User: The target is a YbjN domain-containing protein from Alphaproteobacteria: MRALLSDLENNNFNPLDLIEDIVVSNDWPHNRADSNTLYVEVGGEWCDYQLTLAWSNDHKLLQYTWTYNIKVPMKKYNTLYALLNKINLNISSGHFELWVDEGYLMYRNSLISFDYSSITPEKIEYILSSSLADCDKYYPTFQFLLWGDKTPSQAIEASLLETQGEA

The starting antibody Fv, numbered sequentially along each chain, is: VH: QVQLVQSGAEVKKPGASVKVSCKGSGYRFLSGYIHWVRQAPGQRLEWIGEIMPLLSVAKYNQKFKGRVTLTVDISASTAYMELSSLRSEDTAVYYCARPGRRFRTIIEIWGQGTLVTVSS VL: DVVMTQSPLSLPVTPGEPASISCRSSQSVLPIGYENYLNWYLQKPGQSPQLLIYGASYRASGVPDRFSGSGSGTDFTLKISRVEAEDVGVYYCMQNYELPYTFGQGTKVEIK

Folding the sequences together gives this model.
């Protein structure tokens, strides 16, 4: 209790420092762009992701964004919006979105903490692995929509059939 | 363990076609791209193209566009490269390659290579 | 296409001594803010290429720590702190930043 309170009172706690230590110890490619921004390269089941971690000390908010290595063709934007709505209705945490200015597909979520003790290595690993699993789960669905000439409903159905056959 | 095993050496005449196979094992075949790279005698490695097995979508080095076709047979876990209108300068060792376990964009696993000789 | 230029093209070495290979790209292979899309391969005589370094500085699994990579943007270096006999072969840098992926000319490392 006293050591935790001292860390909070000193205003030195930054969860990105903890996350960077984890990333370094696992030899993951990364870039600490500034005190409030950490980029990490993470290999998924189907593609590589850029993980962006942003810390707001004023709001005690850790935002984490998974960016797919998928550049979405502009002609597909409207059908993608329909698919995103269907997917987002069925996930319990976070959301998928399109970064319209750059054309990249993303998953974004936040951890809000009033108490720094709730930001532990175990919790960080849990939220990152859980969100990565969601990104991997829907990657085939996005691919079928974007490149497979599928409607949103067909893309969901096709991704279940194709990925089940791989086990 | 992850392996890529290619078909055997080929000798072809100018103007013919060649089709090289690349059978993958020890990994989820739908996962990641299959790349094709060649190396003419004494020359640098040259990237030919890549194919995404999930959708059978290929992208090609423009140098080869129109002469090369990349395909996959998912049920056989096999990728194919077909090169048509062969010329003597197409004499090379042809490799298939894929990413390793950790990243999908880092080419790490290579087939043994297939020597294609084009001579009259 | 991104042109990759290696120097030197031939590098005779004495076992136990250091070696250094340079690679320059015709444009930056660093996307906004982080990972360099630059890899190093060794092709031993009669063998397929073997990944040594990815992301300019990360060693592939099983690669000895005498191999190290450095650099960013357009200028990259592979170093071998103490060359061993099994290190002979041709070393290639390769960019995977944009299609078509391109390789350097190769640096032939051999025992003098």
């Amino acid at each position: 209790m006293r050591a935790l309170l001292s860390d909070l009172e000193n205003n030195n706690f930054n969860p990105l420092d903890l996350i960077e230590d984890i990333v370094v110890s696992n030899d993951w490619p990364h870039n600490r762009a500034d005190s409030n921004t950490l980029y990490v390269e993470v290999g998924g089941e189907w593609c590589d992701y850029q993980l962006t971690l942003a810390w707001s000390n004023d709001h005690k908010l850790l935002q984490y964004t998974w960016t797919y290595n998928i550049k979405v063709p502009m002609k597909k934007y409207n059908t993608l919006y329909a698919l995103l709505n269907k997917i987002n209705l069925n996930i319990s945490s976070g959301h998928f979105e399109l970064w319209v200015d750059e054309g990249y597909l993303m998953y974004r979520n936040s951890l809000i903490s009033f108490d720094y003790s709730s930001i532990t290595p175990e919790k960080i690993e849990y939220i990152l692995s859980s969100s990565l699993a969601d990104c991997d789960k829907y990657y085939p669905t996005f691919q079928f929509l974007l490149w497979g000439d599928k409607t949103p409903s067909q893309a969901i159905e096709a991704s279940l059939l194709e990925t089940q056959g791989e086990a | 363990q992850v392996q890529l095993v290619q078909s055997g050496a080929e000798v072809k005449k100018p103007g013919a076609s060649v089709k090289v196979s690349c059978k993958g094992s020890g990994y989820r075949f739908l996962s990641g791209y299959i790349h094709w790279v060649r190396q003419a005698p004494g020359q640098r490695l040259e990237w030919i193209g890549e194919i995404m097995p999930l959708l059978s979508v290929a992208k090609y080095n423009q140098k080869f566009k129109g002469r090369v076709t990349l395909t996959v047979d998912i049920s056989a876990s096999t990728a194919y490269m077909e090169l048509s209108s062969l010329r003597s300068e197409d004499t090379a060792v042809y490799y298939c390659a894929r990413p390793g376990r950790r990243f999908r964009t880092i080419i790490e696993i290579w087939g043994q290579g297939t020597l294609v000789t084009v001579s009259s | 296409d991104v042109v990759m230029t290696q120097s030197p093209l031939s590098l005779p070495v004495t076992p136990g001594e250091p070696a250094s290979i340079s690679c320059r790209s015709s444009q930056s292979v660093l996307p906004i803010g982080y990972e360099n899309y630059l890899n190093w391969y060794l092709q031993k005589p009669g063998q397929s290429p073997q990944l040594l370094i990815y992301g300019a500085s990360y060693r592939a699994s099983g690669v000895p720590d005498r191999f190290s990579g450095s650099g960013s943007g357009t200028d990259f270096t592979l170093k071998i702190s103490r060359v061993e006999a099994e290190d002979v072969g041709v070393y290639y840098c390769m960019q995977n930043y944009e299609l078509p992926y391109t390789f350097g000319q190769g640096t032939k490392v051999e025992i003098k």

Reply: All structures and outcomes here are computed predictions, and real binding may differ.

User: What does light Gly33Phe do?

Reply: It is predicted to strengthen binding. Glycine only grazes target Tyr39, whereas phenylalanine rests against Gln50, Thr67 and Trp99 on the target's strands. The ring probably lets CDR-L1 cover a surface that glycine leaves open. This design becomes the reference.

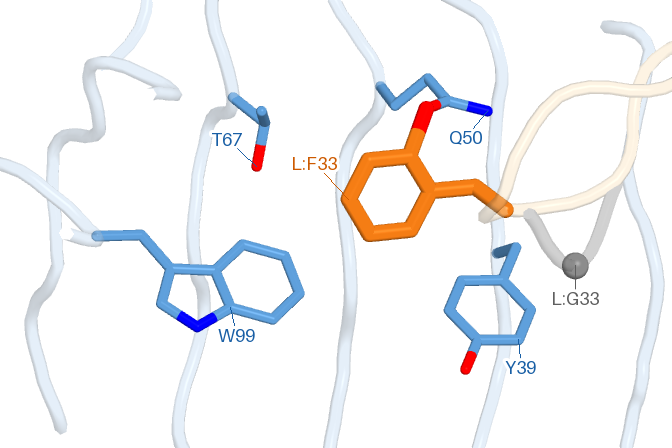
Light Gly33Phe, with the old residue in gray, the new in orange, and target Tyr39, Gln50, Thr67 and Trp99 in blue. Only one of the repeated predictions is pictured each time, with dashes for its possible hydrogen bonds; only those that persist from model to model count as bonds in the text.

User: And light Glu35Phe?

Reply: Predicted affinity rises. The glutamate sits close to target Glu41, another negative charge. Phenylalanine still touches Glu41 and also reaches target Pro29, so it likely replaces repulsion with nonpolar contact. The change joins the reference.

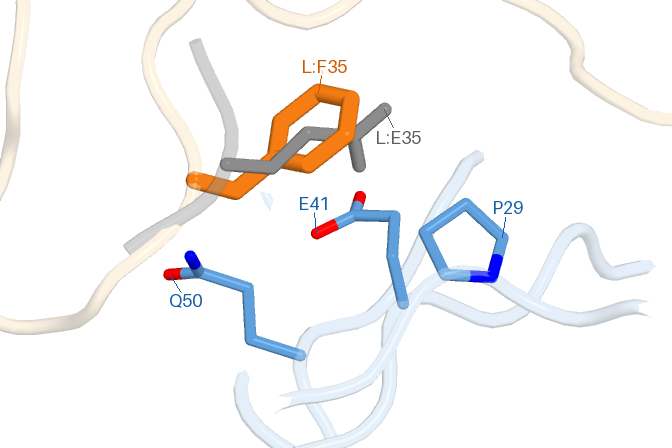
Light Glu35Phe with target Pro29, Glu41 and Gln50.

User: What about heavy Arg28Gly + heavy Arg104Gln + light Phe35Ile?

Reply: The calculation disfavors this design. Heavy Gly28 loses the salt bridge to target Glu45. In CDR-H3, Gln104 keeps arginine's hydrogen bond to the target backbone at Gly44 but not at Glu45. Light Ile35 retains the phenylalanine's partners. The lost polar contacts may matter, but no single change can be blamed, and none is kept.

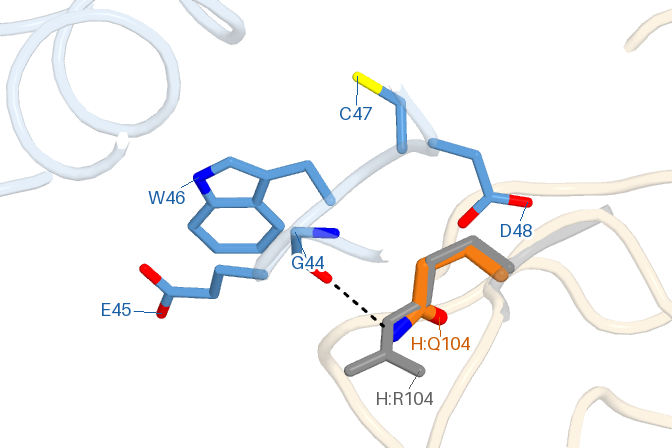
Heavy Arg104Gln with target Gly44 through Asp48.

User: How does heavy Tyr33Met + heavy Phe103His + light Tyr58Val fare?

Reply: Predicted affinity falls sharply. Heavy Phe103 lies against target Pro29, Glu41, Val42, Gly43 and Asp48, while histidine only skims the last two. Heavy Met33 loses a hydrogen bond to target Tyr139, and light Val58 no longer reaches target Pro29. Each loss may contribute, and the reference stands.

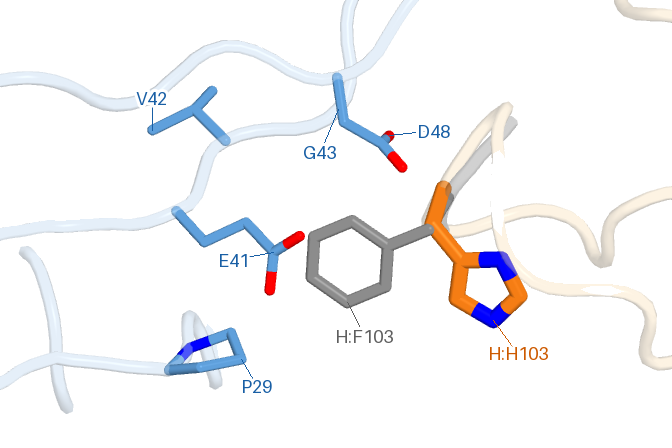
Heavy Phe103His with target Pro29, Glu41, Val42, Gly43 and Asp48.

User: What happens with heavy Met52Asp?

Reply: Predicted affinity is about the same. This CDR-H2 methionine touches target Trp46 and Tyr139, while aspartate merely brushes Gln143. Gains elsewhere, including a hydrogen bond from heavy Ser31 to the backbone of target Glu45, may compensate. Methionine stays.

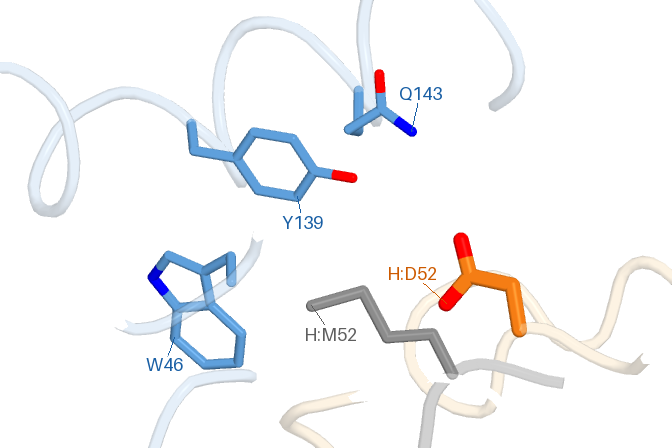
Heavy Met52Asp with target Trp46, Tyr139 and Gln143.

User: And heavy Arg28His?

Reply: The calculation has no clear preference. This CDR-H1 position trades its salt bridge with target Glu45 for contact with target Glu166, suggesting that the bridge is replaceable. The reference keeps arginine.

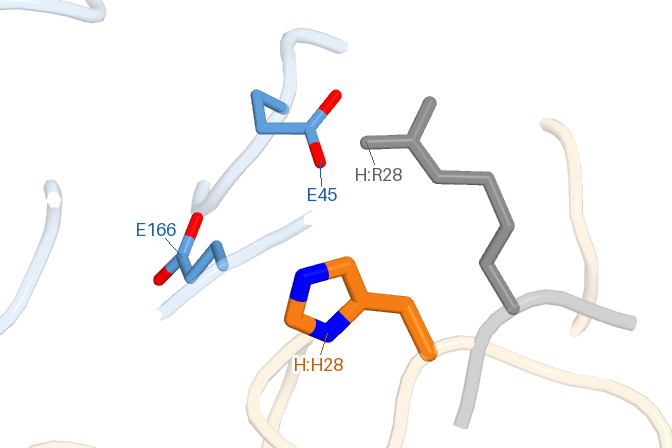
Heavy Arg28His with target Glu45 and Glu166.

User: What does light Pro31Asn do?

Reply: It is predicted to improve binding. Its own contacts hardly explain why: proline grazes target Tyr104, and asparagine grazes target Gln50. Nearby, light Tyr37 gains a hydrogen bond to that glutamine, while light Tyr34 loses its bonds to the target backbone at Pro29 and His30. Removing the rigid proline may let the loop settle differently. The change is carried forward.

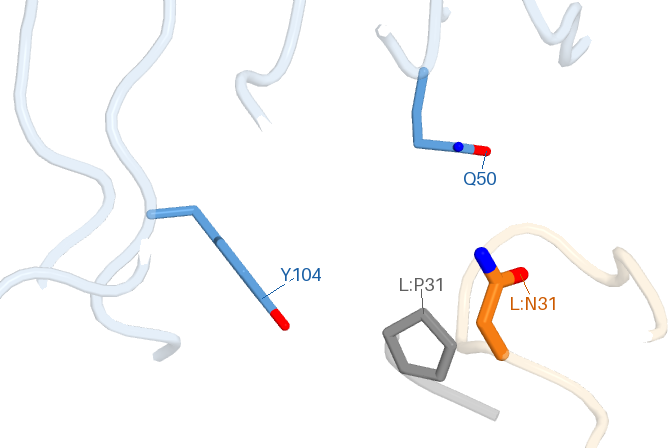
Light Pro31Asn with target Gln50 and Tyr104.

User: How about heavy Leu55Phe?

Reply: Predicted binding is essentially unchanged. Leucine lies along a target helix at Gln143, Phe144 and Trp147. Phenylalanine gives up Trp147 and reaches Tyr139 and Pro140, but heavy Met52 loses its contacts with that helix. The larger ring seems only to redistribute contact, and leucine stays.

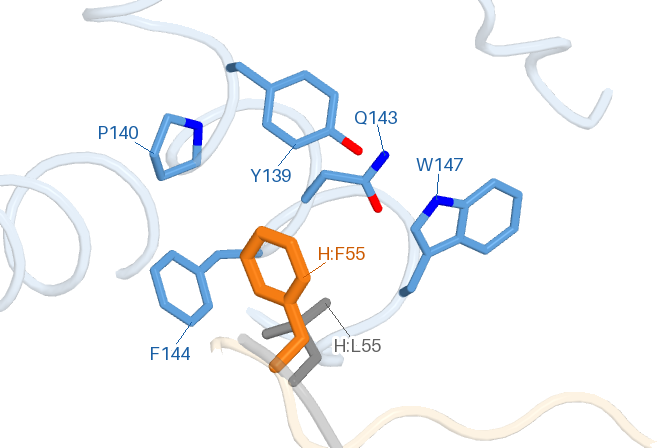
Heavy Leu55Phe with target Tyr139, Pro140, Gln143, Phe144 and Trp147.

User: And light Tyr34Lys?

Reply: Predicted affinity holds roughly level. The ring's contacts with target Asn31 and Tyr39 disappear, while the hydrogen bond from the binder's backbone to that asparagine survives. The ring apparently adds little. The reference is unchanged.

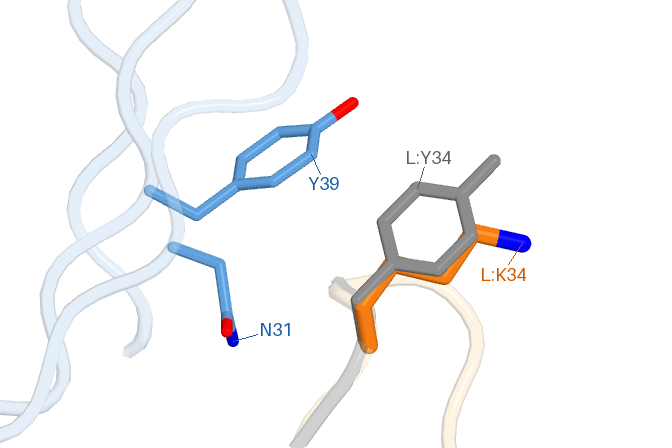
Light Tyr34Lys with target Asn31 and Tyr39.

User: What about heavy Leu55Ser?

Reply: It is about neutral in the calculation. Serine loses touch with target Phe144 and Trp147 but hydrogen-bonds to Gln143, and heavy Leu54 gains contact with target Tyr139. These gains may offset the lost nonpolar surface. The change is not kept.

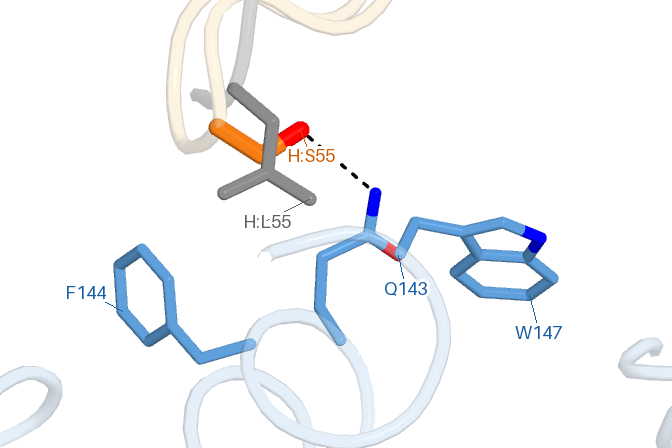
Heavy Leu55Ser with target Gln143, Phe144 and Trp147.

User: How does light Phe33His fare?

Reply: It is predicted to weaken binding. Histidine keeps contact with target Tyr39 and Gln50 and adds a hydrogen bond to Thr52, but no longer meets Thr67 or Trp99. This patch seems to suit a larger, less polar ring, and phenylalanine remains.

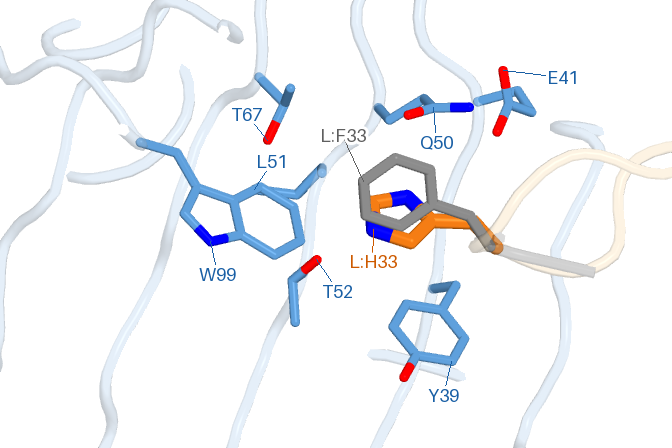
Light Phe33His with target residues including Tyr39, Gln50, Thr52, Thr67 and Trp99.

User: And light Tyr34Ala?

Reply: Predicted affinity hardly moves. Alanine loses the contact with target Tyr39 and the backbone hydrogen bond to target Asn31, which it now only brushes. Light Phe33 also slips away from target Trp99. None of these contacts appears essential, though the reference stays as it is.

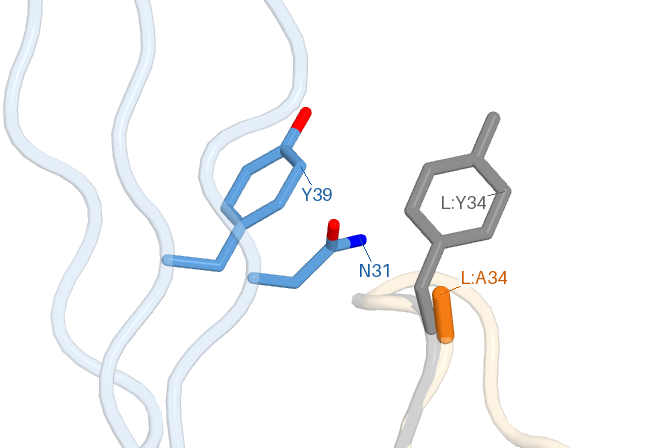
Light Tyr34Ala with target Asn31 and Tyr39.

User: What does heavy Arg104Ile do?

Reply: It is predicted to impair binding. Isoleucine preserves the contacts with target Trp46 and Cys47 and the backbone hydrogen bond to Asp48. However, its side chain cannot donate arginine's hydrogen bonds to the target backbone at Gly44 and Glu45, which probably explains the decline. Arginine stays.

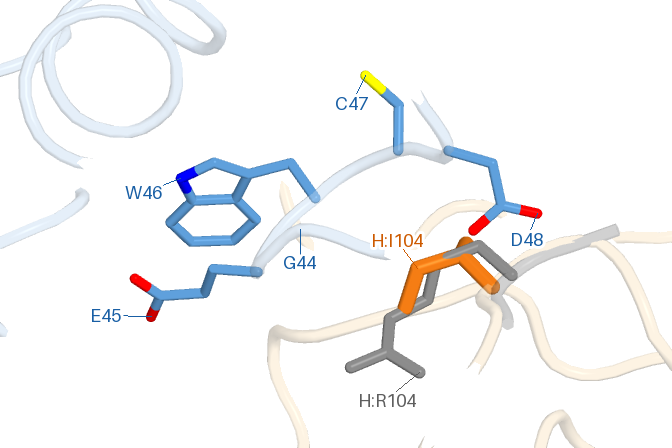
Heavy Arg104Ile with target Gly44 through Asp48.

User: What about heavy Ser31Thr + heavy Leu55Val + light Tyr34Gly?

Reply: This design is favored by the calculation. Heavy Thr31 settles against target Trp46, which serine only skims. Heavy Val55 keeps target Gln143 and Phe144 but loses Trp147, while its neighbor Leu54 gains target Tyr139, Gln143 and Phe144. Light Gly34 gives up nearly all of the tyrosine's contact. A closer heavy-chain fit may be responsible, though the individual effects cannot be separated. All three changes enter the reference.

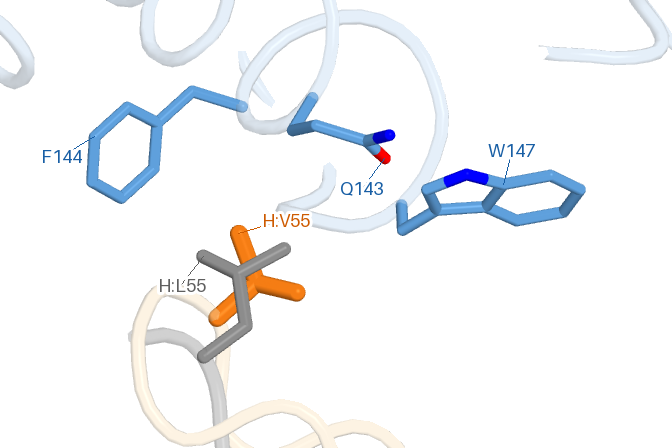
Heavy Leu55Val with target Gln143, Phe144 and Trp147.

User: And heavy Leu30Ile + heavy Val55Thr + heavy Arg104Ile?

Reply: Predicted affinity is lower. Heavy Ile30 and Thr55 keep their predecessors' partners, but Ile104 again loses the hydrogen bonds to target Gly44 and Glu45, and heavy Leu54 withdraws from target Tyr139 and Gln143. Heavy Arg104Ile is disfavored alone, so it is a likely contributor. None of these changes is kept.

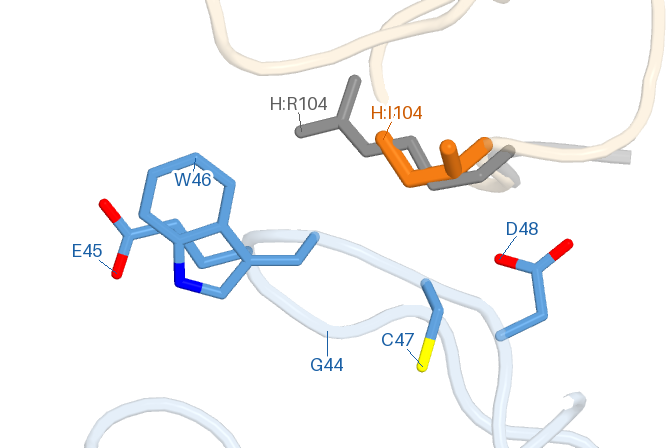
Heavy Arg104Ile with target Gly44, Glu45, Trp46, Cys47 and Asp48.

User: Which design ranks highest overall?

Reply: The one carrying heavy Ser31Thr + heavy Leu55Val + light Pro31Asn + light Gly33Phe + light Tyr34Gly + light Glu35Phe. Its predicted affinity is far higher than the starting design's, and its interface is modelled with confidence.

Its sequence is: VH: QVQLVQSGAEVKKPGASVKVSCKGSGYRFLTGYIHWVRQAPGQRLEWIGEIMPLVSVAKYNQKFKGRVTLTVDISASTAYMELSSLRSEDTAVYYCARPGRRFRTIIEIWGQGTLVTVSS VL: DVVMTQSPLSLPVTPGEPASISCRSSQSVLNIFGFNYLNWYLQKPGQSPQLLIYGASYRASGVPDRFSGSGSGTDFTLKISRVEAEDVGVYYCMQNYELPYTFGQGTKVEIK

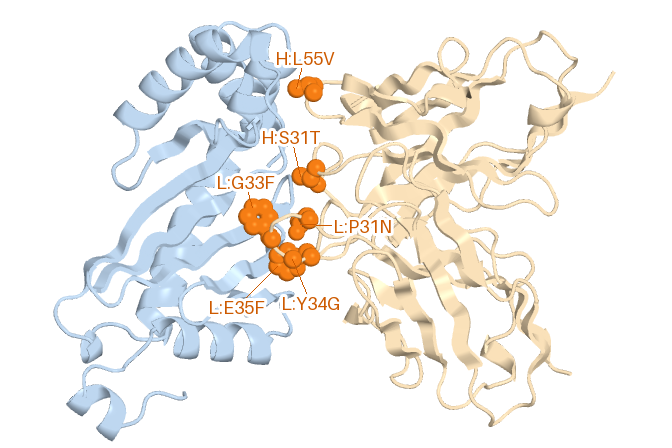
The whole final complex, with the target in pale blue, the binder in pale orange and side chains that differ from the start as orange spheres.

User: What does this target want from a binder?

Reply: On the light chain, the predictions favor nonpolar rings at 33 and 35, covering the target's strands around Tyr39, Glu41 and Gln50, with asparagine preferred over proline at 31. On the heavy chain, they favor Arg104 donating hydrogen bonds to the target loop at Gly44 and Glu45. Heavy Phe103 beside it, and nonpolar contact from heavy Thr31 and Leu54 around target Trp46 and the nearby helix, also look useful, though that evidence comes from combined changes.

Heavy 28, 52 and 55 and light 34 tolerate quite different side chains. The predictions argue against a negative charge facing target Glu41, glycine or histidine at light 33, isoleucine at heavy 104, and replacing heavy Tyr33, heavy Phe103 and light Tyr58 together.